# Substitutions in a nanobody against *Verminephrobacter eiseniae* 2-C-methyl-D-erythritol 2,4-cyclodiphosphate synthase

The target is 2-C-methyl-D-erythritol 2,4-cyclodiphosphate synthase from *Verminephrobacter eiseniae*, an enzyme of isoprenoid precursor biosynthesis.

Target sequence: MNLRIGEGWDVHALVPGRRLVIGGVELEHPMGLGLLGHSDADVLLHAITDALLGAAALGDIGRHFPDTDAAFRAADSRLLLAEAARRVRAAGYEIGNIDSTVVAQAPRLAAHIPAMRLAIARALGVDQGQVNVKAKTAEGLGPVGQNLAIEARAVALICATPGAGAIGPAAQRVSSAWSGSGA

Starting nanobody, 125 residues: DVQLVESGGGLVQPGGSLRLSCAASGFTIRLYVMGWFRQAPGKEREFIGAIFPVGSYTYYADSEQGRFTISRDNSKNTLYLQMNSLRPEDTAVYYCAKIKRVTKNFEKPNPDDYWGQGTLVTVSS

The two are predicted to dock like this:
Amino acid sequence: MNLRIGEGWDVHALVPGRRLVIGGVELEHPMGLGLLGHSDADVLLHAITDALLGAAALGDIGRHFPDTDAAFRAADSRLLLAEAARRVRAAGYEIGNIDSTVVAQAPRLAAHIPAMRLAIARALGVDQGQVNVKAKTAEGLGPVGQNLAIEARAVALICATPGAGAIGPAAQRVSSAWSGSGA
Amino acid sequence: DVQLVESGGGLVQPGGSLRLSCAASGFTIRLYVMGWFRQAPGKEREFIGAIFPVGSYTYYADSEQGRFTISRDNSKNTLYLQMNSLRPEDTAVYYCAKIKRVTKNFEKPNPDDYWGQGTLVTVSS
């Protein structure tokens, strides 16, 4: 069967003097904190990016969008996610669905989830019904529960497109009885 | 036990430089937010800046003008404050702190944090 899964995980430190962007949505942290990283440090979009790349066996976000590349410094993670989706499709896959979890002690995320789902769906070029986002606290425990970090996890399902990505139309018509039936 | 010992204070002329050290024991400074504060005579203890575990990210009070630099040497478990272009108004007791929690007002001195005993810096002719 042509189904593949990938998972992604990411964590970023909470520090003063940084924006807080999660799932493509800018938020206010009650302690004035934001996420540390070379891009906008959107922990949820990074986890989804990793999940998609992993499902396609294309490596991880760091291989595709290295911290040392000035083109990605302060980059909008929605653009990185969109490019990852393009690379997954170029490899011959379509995106099935995304499920994800953000673990953050603060801010409260529930009211922002619909906007996150919309931003993710737009970046991926999929229907909003294919994207789910869940929010949890860490119950005050550990680095996330103590407002030192926010983490995210994602799972992506992708499906190989028959005859389009793996072989190419010309090769399929010329090279194989399996792929060329008639003409 | 957590212990913080500041050193390197002393008398220095205006325009001079001084490097303060904060030797830590009982914990690994690499894993915690470490801060520098100072207290001038008759004034409240004020925040200078902090260094964070991830990326050695440094954050300074809005009032700082780039004359002070926070760094650390994880192999020596020691925090540093490099002070340049010193002025008489920099005269104060300088404290390092292990900040237990990054709260909304972590720049405000918190007696529940771990503090060193301080080192006196006097800037005068």
């Amino acid at each position: 069967m042509n189904l593949r899964i990938g998972e992604g995980w990411d964590v970023h430190a909470l520090v003063p003097g940084r924006r807080l962007v999660i799932g493509g949505v800018e938020l206010e942290h009650p302690m004035g904190l934001g996420l540390l990283g070379h891009s906008d440090a959107d922990v949820l979009l990074h986890a989804i990016t990793d999940a998609l790349l992993g499902a396609a066996a294309l490596g991880d976000i760091g291989r595709h969008f290295p911290d040392t590349d000035a083109a990605f410094r302060a980059a909008d993670s929605r653009l990185l996610l969109a490019e990852a989706a393009r690379r997954v499709r170029a490899a011959g896959y379509e995106i099935g669905n995304i499920d994800s979890t953000v673990v953050a002690q603060a801010p409260r995320l529930a009211a922002h989830i619909p906007a996150m789902r919309l931003a993710i769906a737009r970046a991926l070029g999929v229907d909003q019904g294919q994207v789910n986002v869940k929010a949890k606290t860490a119950e005050g425990l550990g680095p996330v529960g103590q407002n030192l970090a926010i983490e995210a996890r994602a799972v992506a399902l992708i499906c190989a497109t028959p005859g389009a990505g793996a072989i190419g139309p010309a090769a399929q018509r010329v090279s194989s009885a399996w792929s060329g039936s008639g003409a | 036990d957590v212990q913080l010992v500041e050193s390197g204070g002393g008398l220095v002329q205006p325009g001079g430089s001084l490097r303060l050290s904060c030797a830590a024991s009982g914990f690994t400074i690499r894993l915690y937010v470490m801060g520098w504060f100072r207290q001038a005579p008759g004034k409240e203890r004020e925040f200078i800046g902090a260094i964070f575990p991830v990326g050695s990210y440094t954050y300074y009070a809005d009032s700082e003008q780039g004359r002070f630099t926070i760094s650390r040497d994880n192999s020596k478990n020691t925090l540093y404050l490099q002070m340049n272009s010193l002025r008489p108004e920099d005269t104060a007791v300088y404290y390092c702190a292990k900040i237990k929690r990054v709260t909304k007002n972590f720049e405000k001195p918190n007696p529940d944090d771990y503090w060193g005993q301080g080192t006196l810096v006097t800037v005068s002719s």

The target site comprises strand residues Ala13, Leu14, Val15 and Leu36, helical Gly145 and Gln146, and loop residues Pro16, Gly17, Met31, Leu33, Asn147 and Leu148. Numbering is sequential along each chain, and every substitution is in the binder. All structures and binding outcomes here are predictions, with no measurements behind them.

## Mutant 1: Phe52→Tyr, Val54→Phe, Ser56→Gly

These CDR2 residues have no assignable contacts, because the starting design has no reliable placement on the target. According to the prediction, the mutant binds just as poorly as the start. Its placement is also uncertain, and it is dropped.

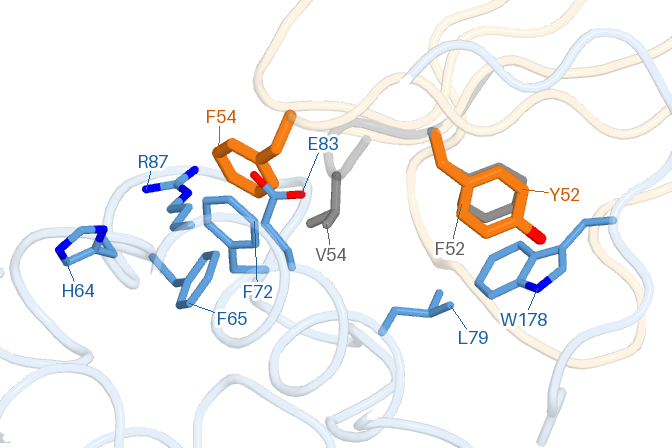
Val54→Phe and Phe52→Tyr near target His64, Phe65 and Phe72, with old side chains gray, new ones orange and target residues blue. These views use one predicted model apiece and draw its polar contacts as dashes; some don't hold up in repeat predictions, and the text doesn't count them.

## Mutant 2: Ser56→Gly, Arg101→Leu

Neither Ser56 in CDR2 nor Arg101 in CDR3 has a defined partner yet. This pair may well bind more tightly than the start in the model, and becomes the best design so far.

The binder now settles on the site, with Leu101 lying against target Asn147 and hydrogen-bonding to it through the binder backbone. Gly56 makes no lasting contact and did not rescue mutant 1, so leucine is the likelier contributor.

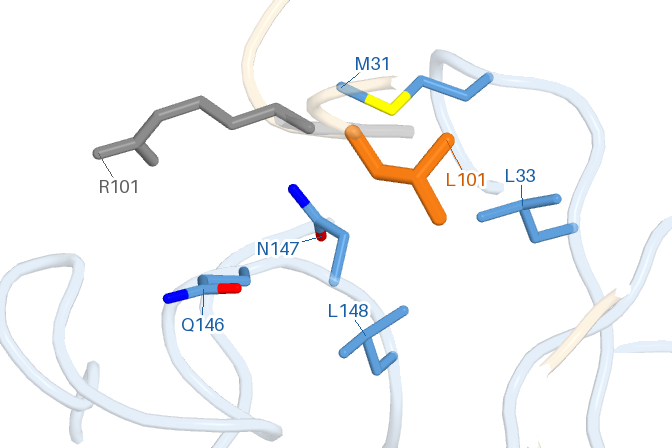
Arg101→Leu with target Met31, Asn147 and Leu148.

## Mutant 3: Phe52→Ile, Leu101→Val, Val102→Tyr

Phe52 rests on target Val15 and Pro16, Leu101 meets Asn147, and Val102 grazes Met31 and Gly145 through Asn147. Of the mutant and the best design so far, the better predicted binder is the latter, by far. The mutant has no dependable placement. Shorter, beta-branched side chains at 52 and 101 may fit poorly, though Tyr102 could also contribute.

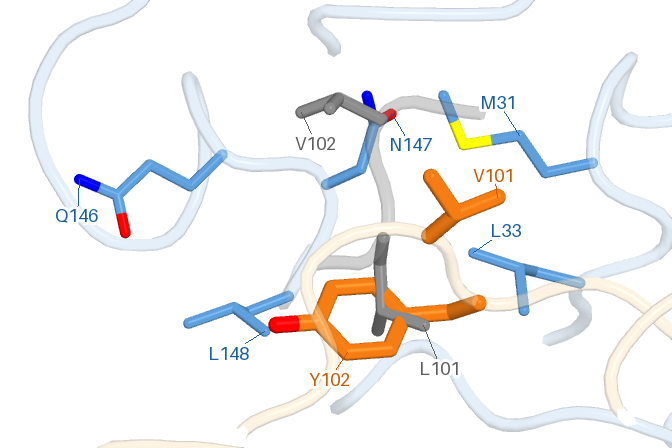
Val102→Tyr and Leu101→Val with target Met31, Gln146 and Asn147.

## Mutant 4: Val102→Trp, Thr103→Ile, Phe106→Met

In CDR3, Val102 and Thr103 both brush target Met31, while Phe106 leans on Pro16. The new sequence is predicted to bind with about unchanged tightness and is not kept.

Trp102 covers target Pro16, Met31 and Leu33 and hydrogen-bonds to the Met31 backbone. However, Met106 loses contact, binder Tyr57 stops packing against Pro16, and the Leu101 backbone bond disappears. Gains and losses plausibly cancel.

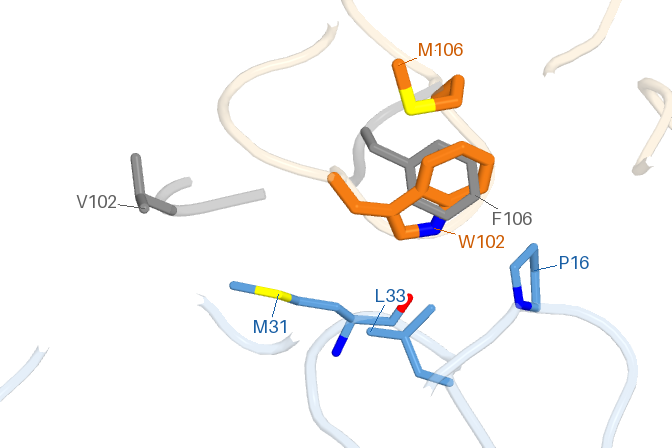
Val102→Trp and Phe106→Met with target Pro16, Met31 and Leu33.

## Mutant 5: Arg30→Ser, Phe52→Trp, Lys100→Asn

Phe52 sits against target Val15 and Pro16, whereas Arg30 in CDR1 and Lys100 in CDR3 have no stable partners. According to the prediction, the mutant binds better than the best design so far, and all three substitutions carry forward.

Trp52 keeps the packing and adds a hydrogen bond to the target Leu14 backbone, while binder Leu101 gains contact with target Met31. The indole NH, a donor that phenylalanine lacks, is a plausible cause, though its effect is not isolated.

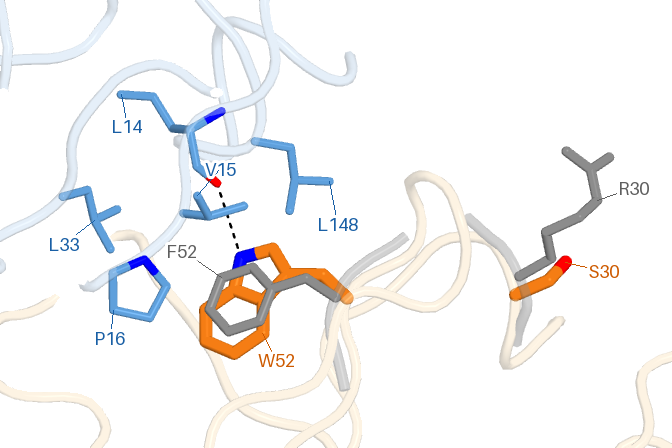
Phe52→Trp and Arg30→Ser with target Leu14, Val15 and Pro16.

## Mutant 6: Trp52→Ile, Tyr57→Ala, Tyr59→Met

All three CDR2 aromatics touch target Pro16, and Trp52 and Tyr57 hydrogen-bond to the backbones of Leu14 and Pro16, respectively. As modelled, the mutant may well bind far less tightly than the best design so far. No reliable binding position remains, probably because the replacements offer neither flat rings nor side-chain donors.

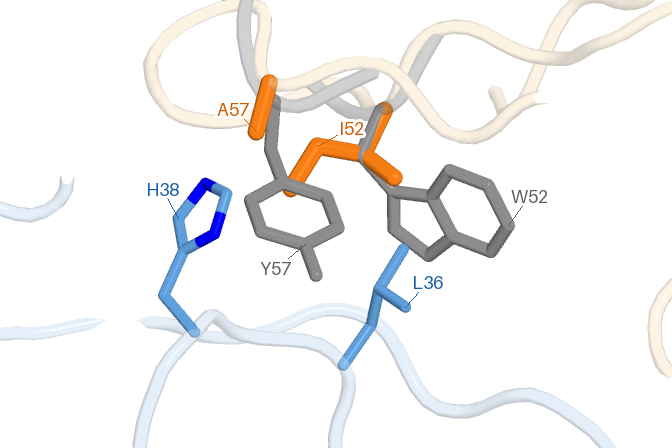
Trp52→Ile and Tyr57→Ala with target Leu36 and His38.

## Mutant 7: Trp52→Met, Thr103→Met

Trp52 engages target Leu14 through Pro16, and Thr103 only skims Met31. Between this mutant and the best design so far, the prediction strongly prefers the latter. The mutant cannot be placed with confidence. Since position 103 is peripheral, the likelier explanation is that flexible methionine, although hydrophobic, cannot stand in for the ring at 52.

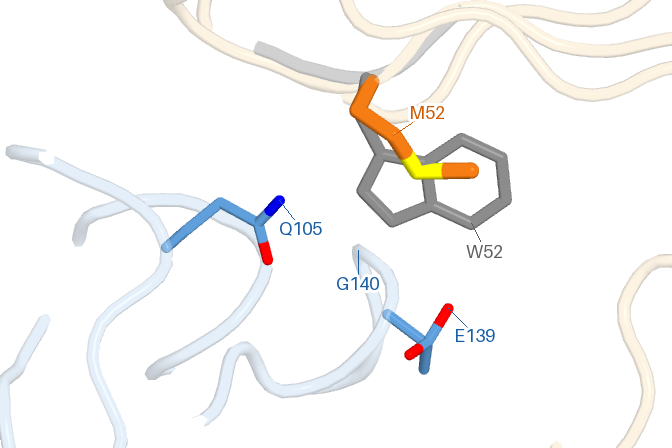
Trp52→Met with target Gln105, Glu139 and Gly140.

## Mutant 8: Gly55→Glu, Val102→Asn, Lys104→Glu

Gly55 in CDR2 has no persistent contact, Val102 lies against target Gln146, and Lys104 grazes Met31. The sequence containing these substitutions is predicted to bind more tightly and becomes the best design so far.

Asn102 stays against Gln146 and hydrogen-bonds to target Asn147 and the Gly145 backbone. Binder Val54 gains packing with target Leu36, while Leu101 loses its backbone bond. An amide may suit this polar patch, but the added negative charge could also matter.

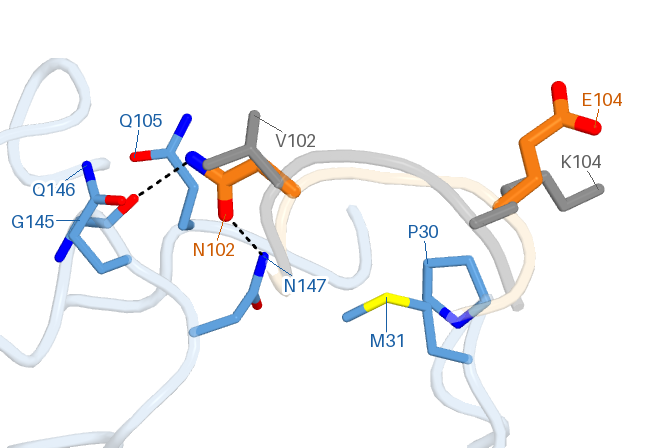
Val102→Asn and Lys104→Glu with target Met31, Gly145, Gln146 and Asn147.

## Mutant 9: Trp52→Phe, Leu101→Lys

Trp52 bonds to the target Leu14 backbone, and Leu101 rests against Asn147. According to the prediction, the mutant binds far worse than the best design so far, and its placement becomes uncertain. Phenylalanine cannot make that bond but was workable in mutant 2, so suspicion falls mainly on the charge at 101.

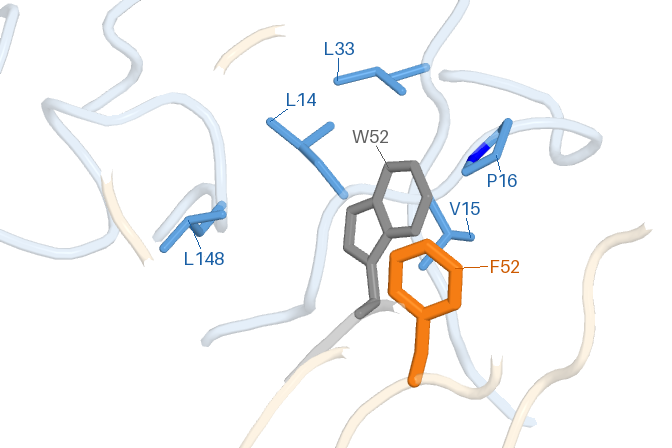
Trp52→Phe with target Leu14, Val15 and Pro16.

## Mutant 10: Asn102→Gly, Glu104→Lys

Asn102 hydrogen-bonds to target Gly145 and Asn147, while Glu104 brushes Pro30 and Met31. In the model, this mutant may well bind about as tightly as the best design so far, which stays in place.

Gly102 makes only glancing contacts, but the Leu101 backbone bond to target Asn147 returns. That may compensate, or the asparagine's bonds may contribute little.

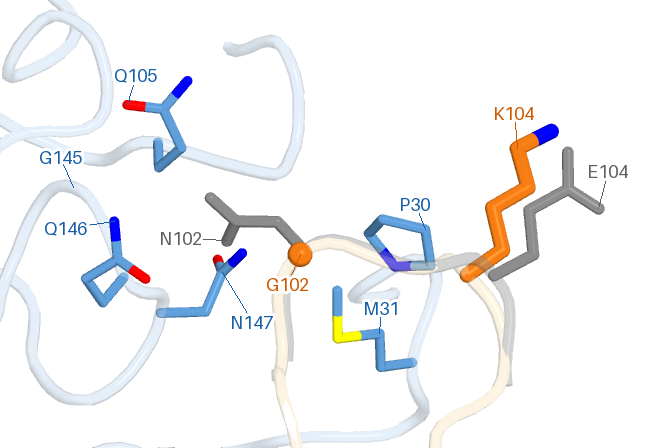
Asn102→Gly and Glu104→Lys with target Pro30, Met31, Gly145 and Asn147.

## Mutant 11: Val33→Phe, Asn102→Ser

Val33 in CDR1 just reaches target Leu148, and Asn102 engages Gly145 through Asn147. Of the two designs, the best design so far is much the better predicted binder. The mutant finds no convincing placement. Because even glycine was tolerated at 102, crowding by the bulky Phe33 is the likelier cause.

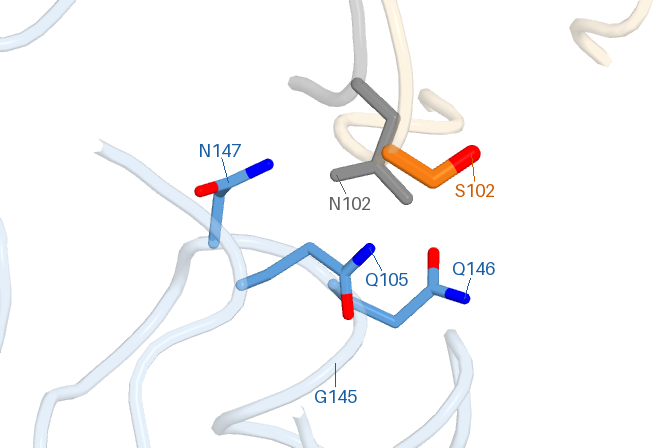
Asn102→Ser with target Gly145, Gln146 and Asn147.

## Mutant 12: Leu101→Arg, Asn102→Val, Glu104→Lys

Leu101 and Asn102 both contact target Asn147, and Glu104 skims Pro30 and Met31. The sequence containing these reversions is predicted to bind far more loosely and is dropped.

The binder shifts. Arg101 bonds to the target Gly140 backbone and Val102 gains contacts, but binder Pro53 leaves target Leu148, and Val54 leaves Ala13 and Leu36. Val102 and Lys104 were both tolerated earlier, suggesting that arginine costs the binder this hydrophobic packing.

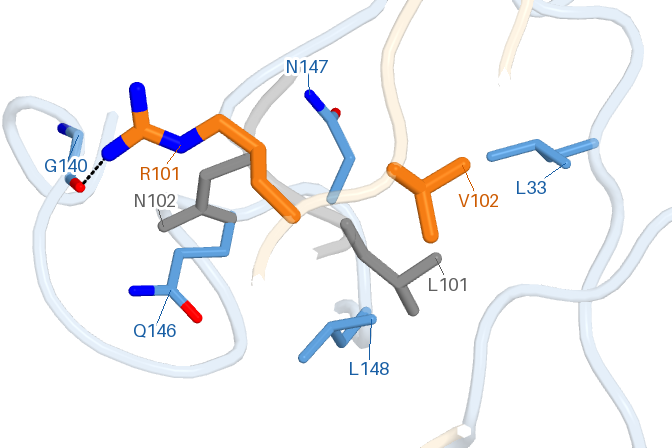
Asn102→Val and Leu101→Arg with target Leu33, Gly140, Gln146 and Asn147.

## Mutant 13: Ile29→Leu, Tyr32→Asn, Asn110→Ser

Ile29 and Tyr32 in CDR1 and Asn110 in CDR3 make no sustained contact with the target. According to the prediction, the mutant binds slightly better than the best design so far and replaces it. The new residues also stay off the target. Binder Phe106 gains contact with target Met31, but no direct interaction of the substituted residues explains the result.

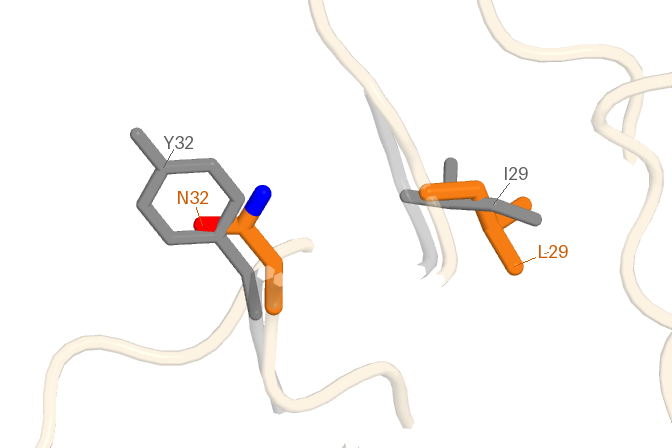
Tyr32→Asn and Ile29→Leu, with no target residue near enough to draw.

## Mutant 14: Glu104→Lys, Asn105→Gly

Both CDR3 residues lightly touch target Met31, and Glu104 also brushes Pro30. As computed, the mutant may well bind more tightly than the best design so far, and it carries forward.

Lys104 has no lasting contact and Gly105 still grazes Met31. Binder Phe106 trades target Met31 for Leu33, and Asn102 loses its bond to Gly145. Glycine may let the loop settle differently, though the two substitutions are not separated.

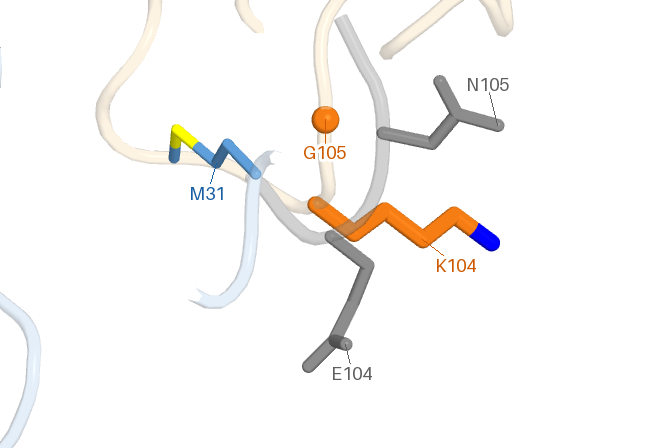
Glu104→Lys and Asn105→Gly with target Met31.

## Mutant 15: Leu101→Glu, Gly105→Asp

Leu101 now nestles among target Met31, Asn147 and Leu148, with Gly105 at the edge of Met31. Of the two designs, the better predicted binder by a wide margin is the best design so far. The mutant has no trustworthy placement. Burying a carboxylate beside methionine and leucine is probably costly, and Asp105 may also restrict the loop.

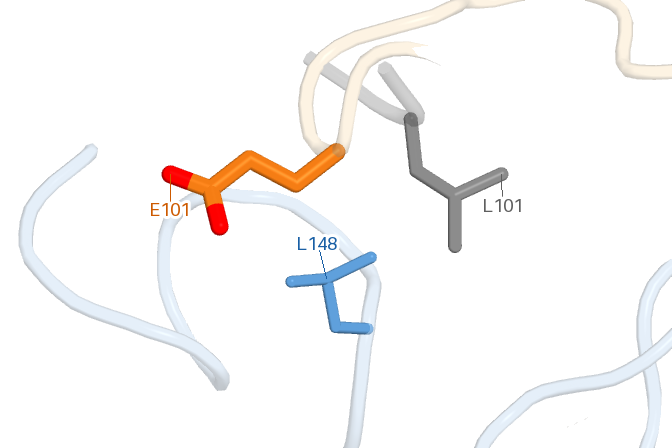
Leu101→Glu with target Leu148.

## The resulting design and its interface

Mutant 14 is the overall best, predicted to bind far better than the start, with moderate confidence in its interface. It carries Ile29→Leu, Arg30→Ser, Tyr32→Asn, Phe52→Trp, Gly55→Glu, Ser56→Gly, Lys100→Asn, Arg101→Leu, Val102→Asn, Asn105→Gly and Asn110→Ser.

Final sequence: DVQLVESGGGLVQPGGSLRLSCAASGFTLSLNVMGWFRQAPGKEREFIGAIWPVEGYTYYADSEQGRFTISRDNSKNTLYLQMNSLRPEDTAVYYCAKINLNTKGFEKPSPDDYWGQGTLVTVSS

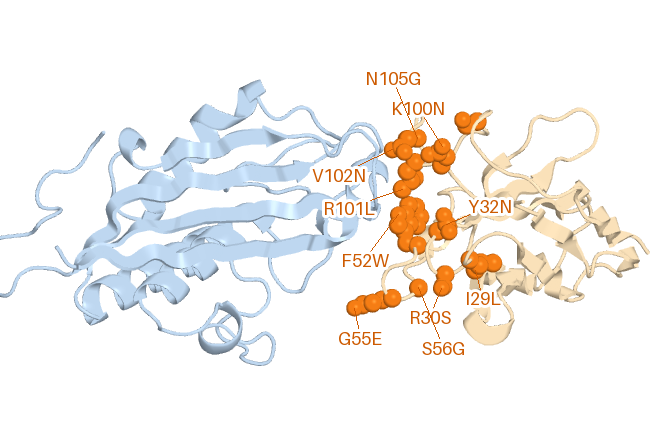
The final complex, with the target pale blue, the binder pale orange and side chains that differ from the start as orange spheres.

The predictions favor CDR2 aromatics around target Val15 and Pro16: Trp52 and Tyr57 combine ring packing with hydrogen bonds to the target backbone, and Tyr59 adds packing. They also favor nonpolar side chains nearby, with binder Val54 against target Ala13 and Leu36, Phe106 against Pro16 and Leu33, and Leu101 among Met31, Asn147 and Leu148. Binder positions 102 and 104 appear more permissive.

They disfavor a non-aromatic residue at 52, either charge at 101 and probably bulk at 33, although each was tested only alongside other substitutions. New hydrogen bonds appear worthwhile only when the hydrophobic packing is preserved.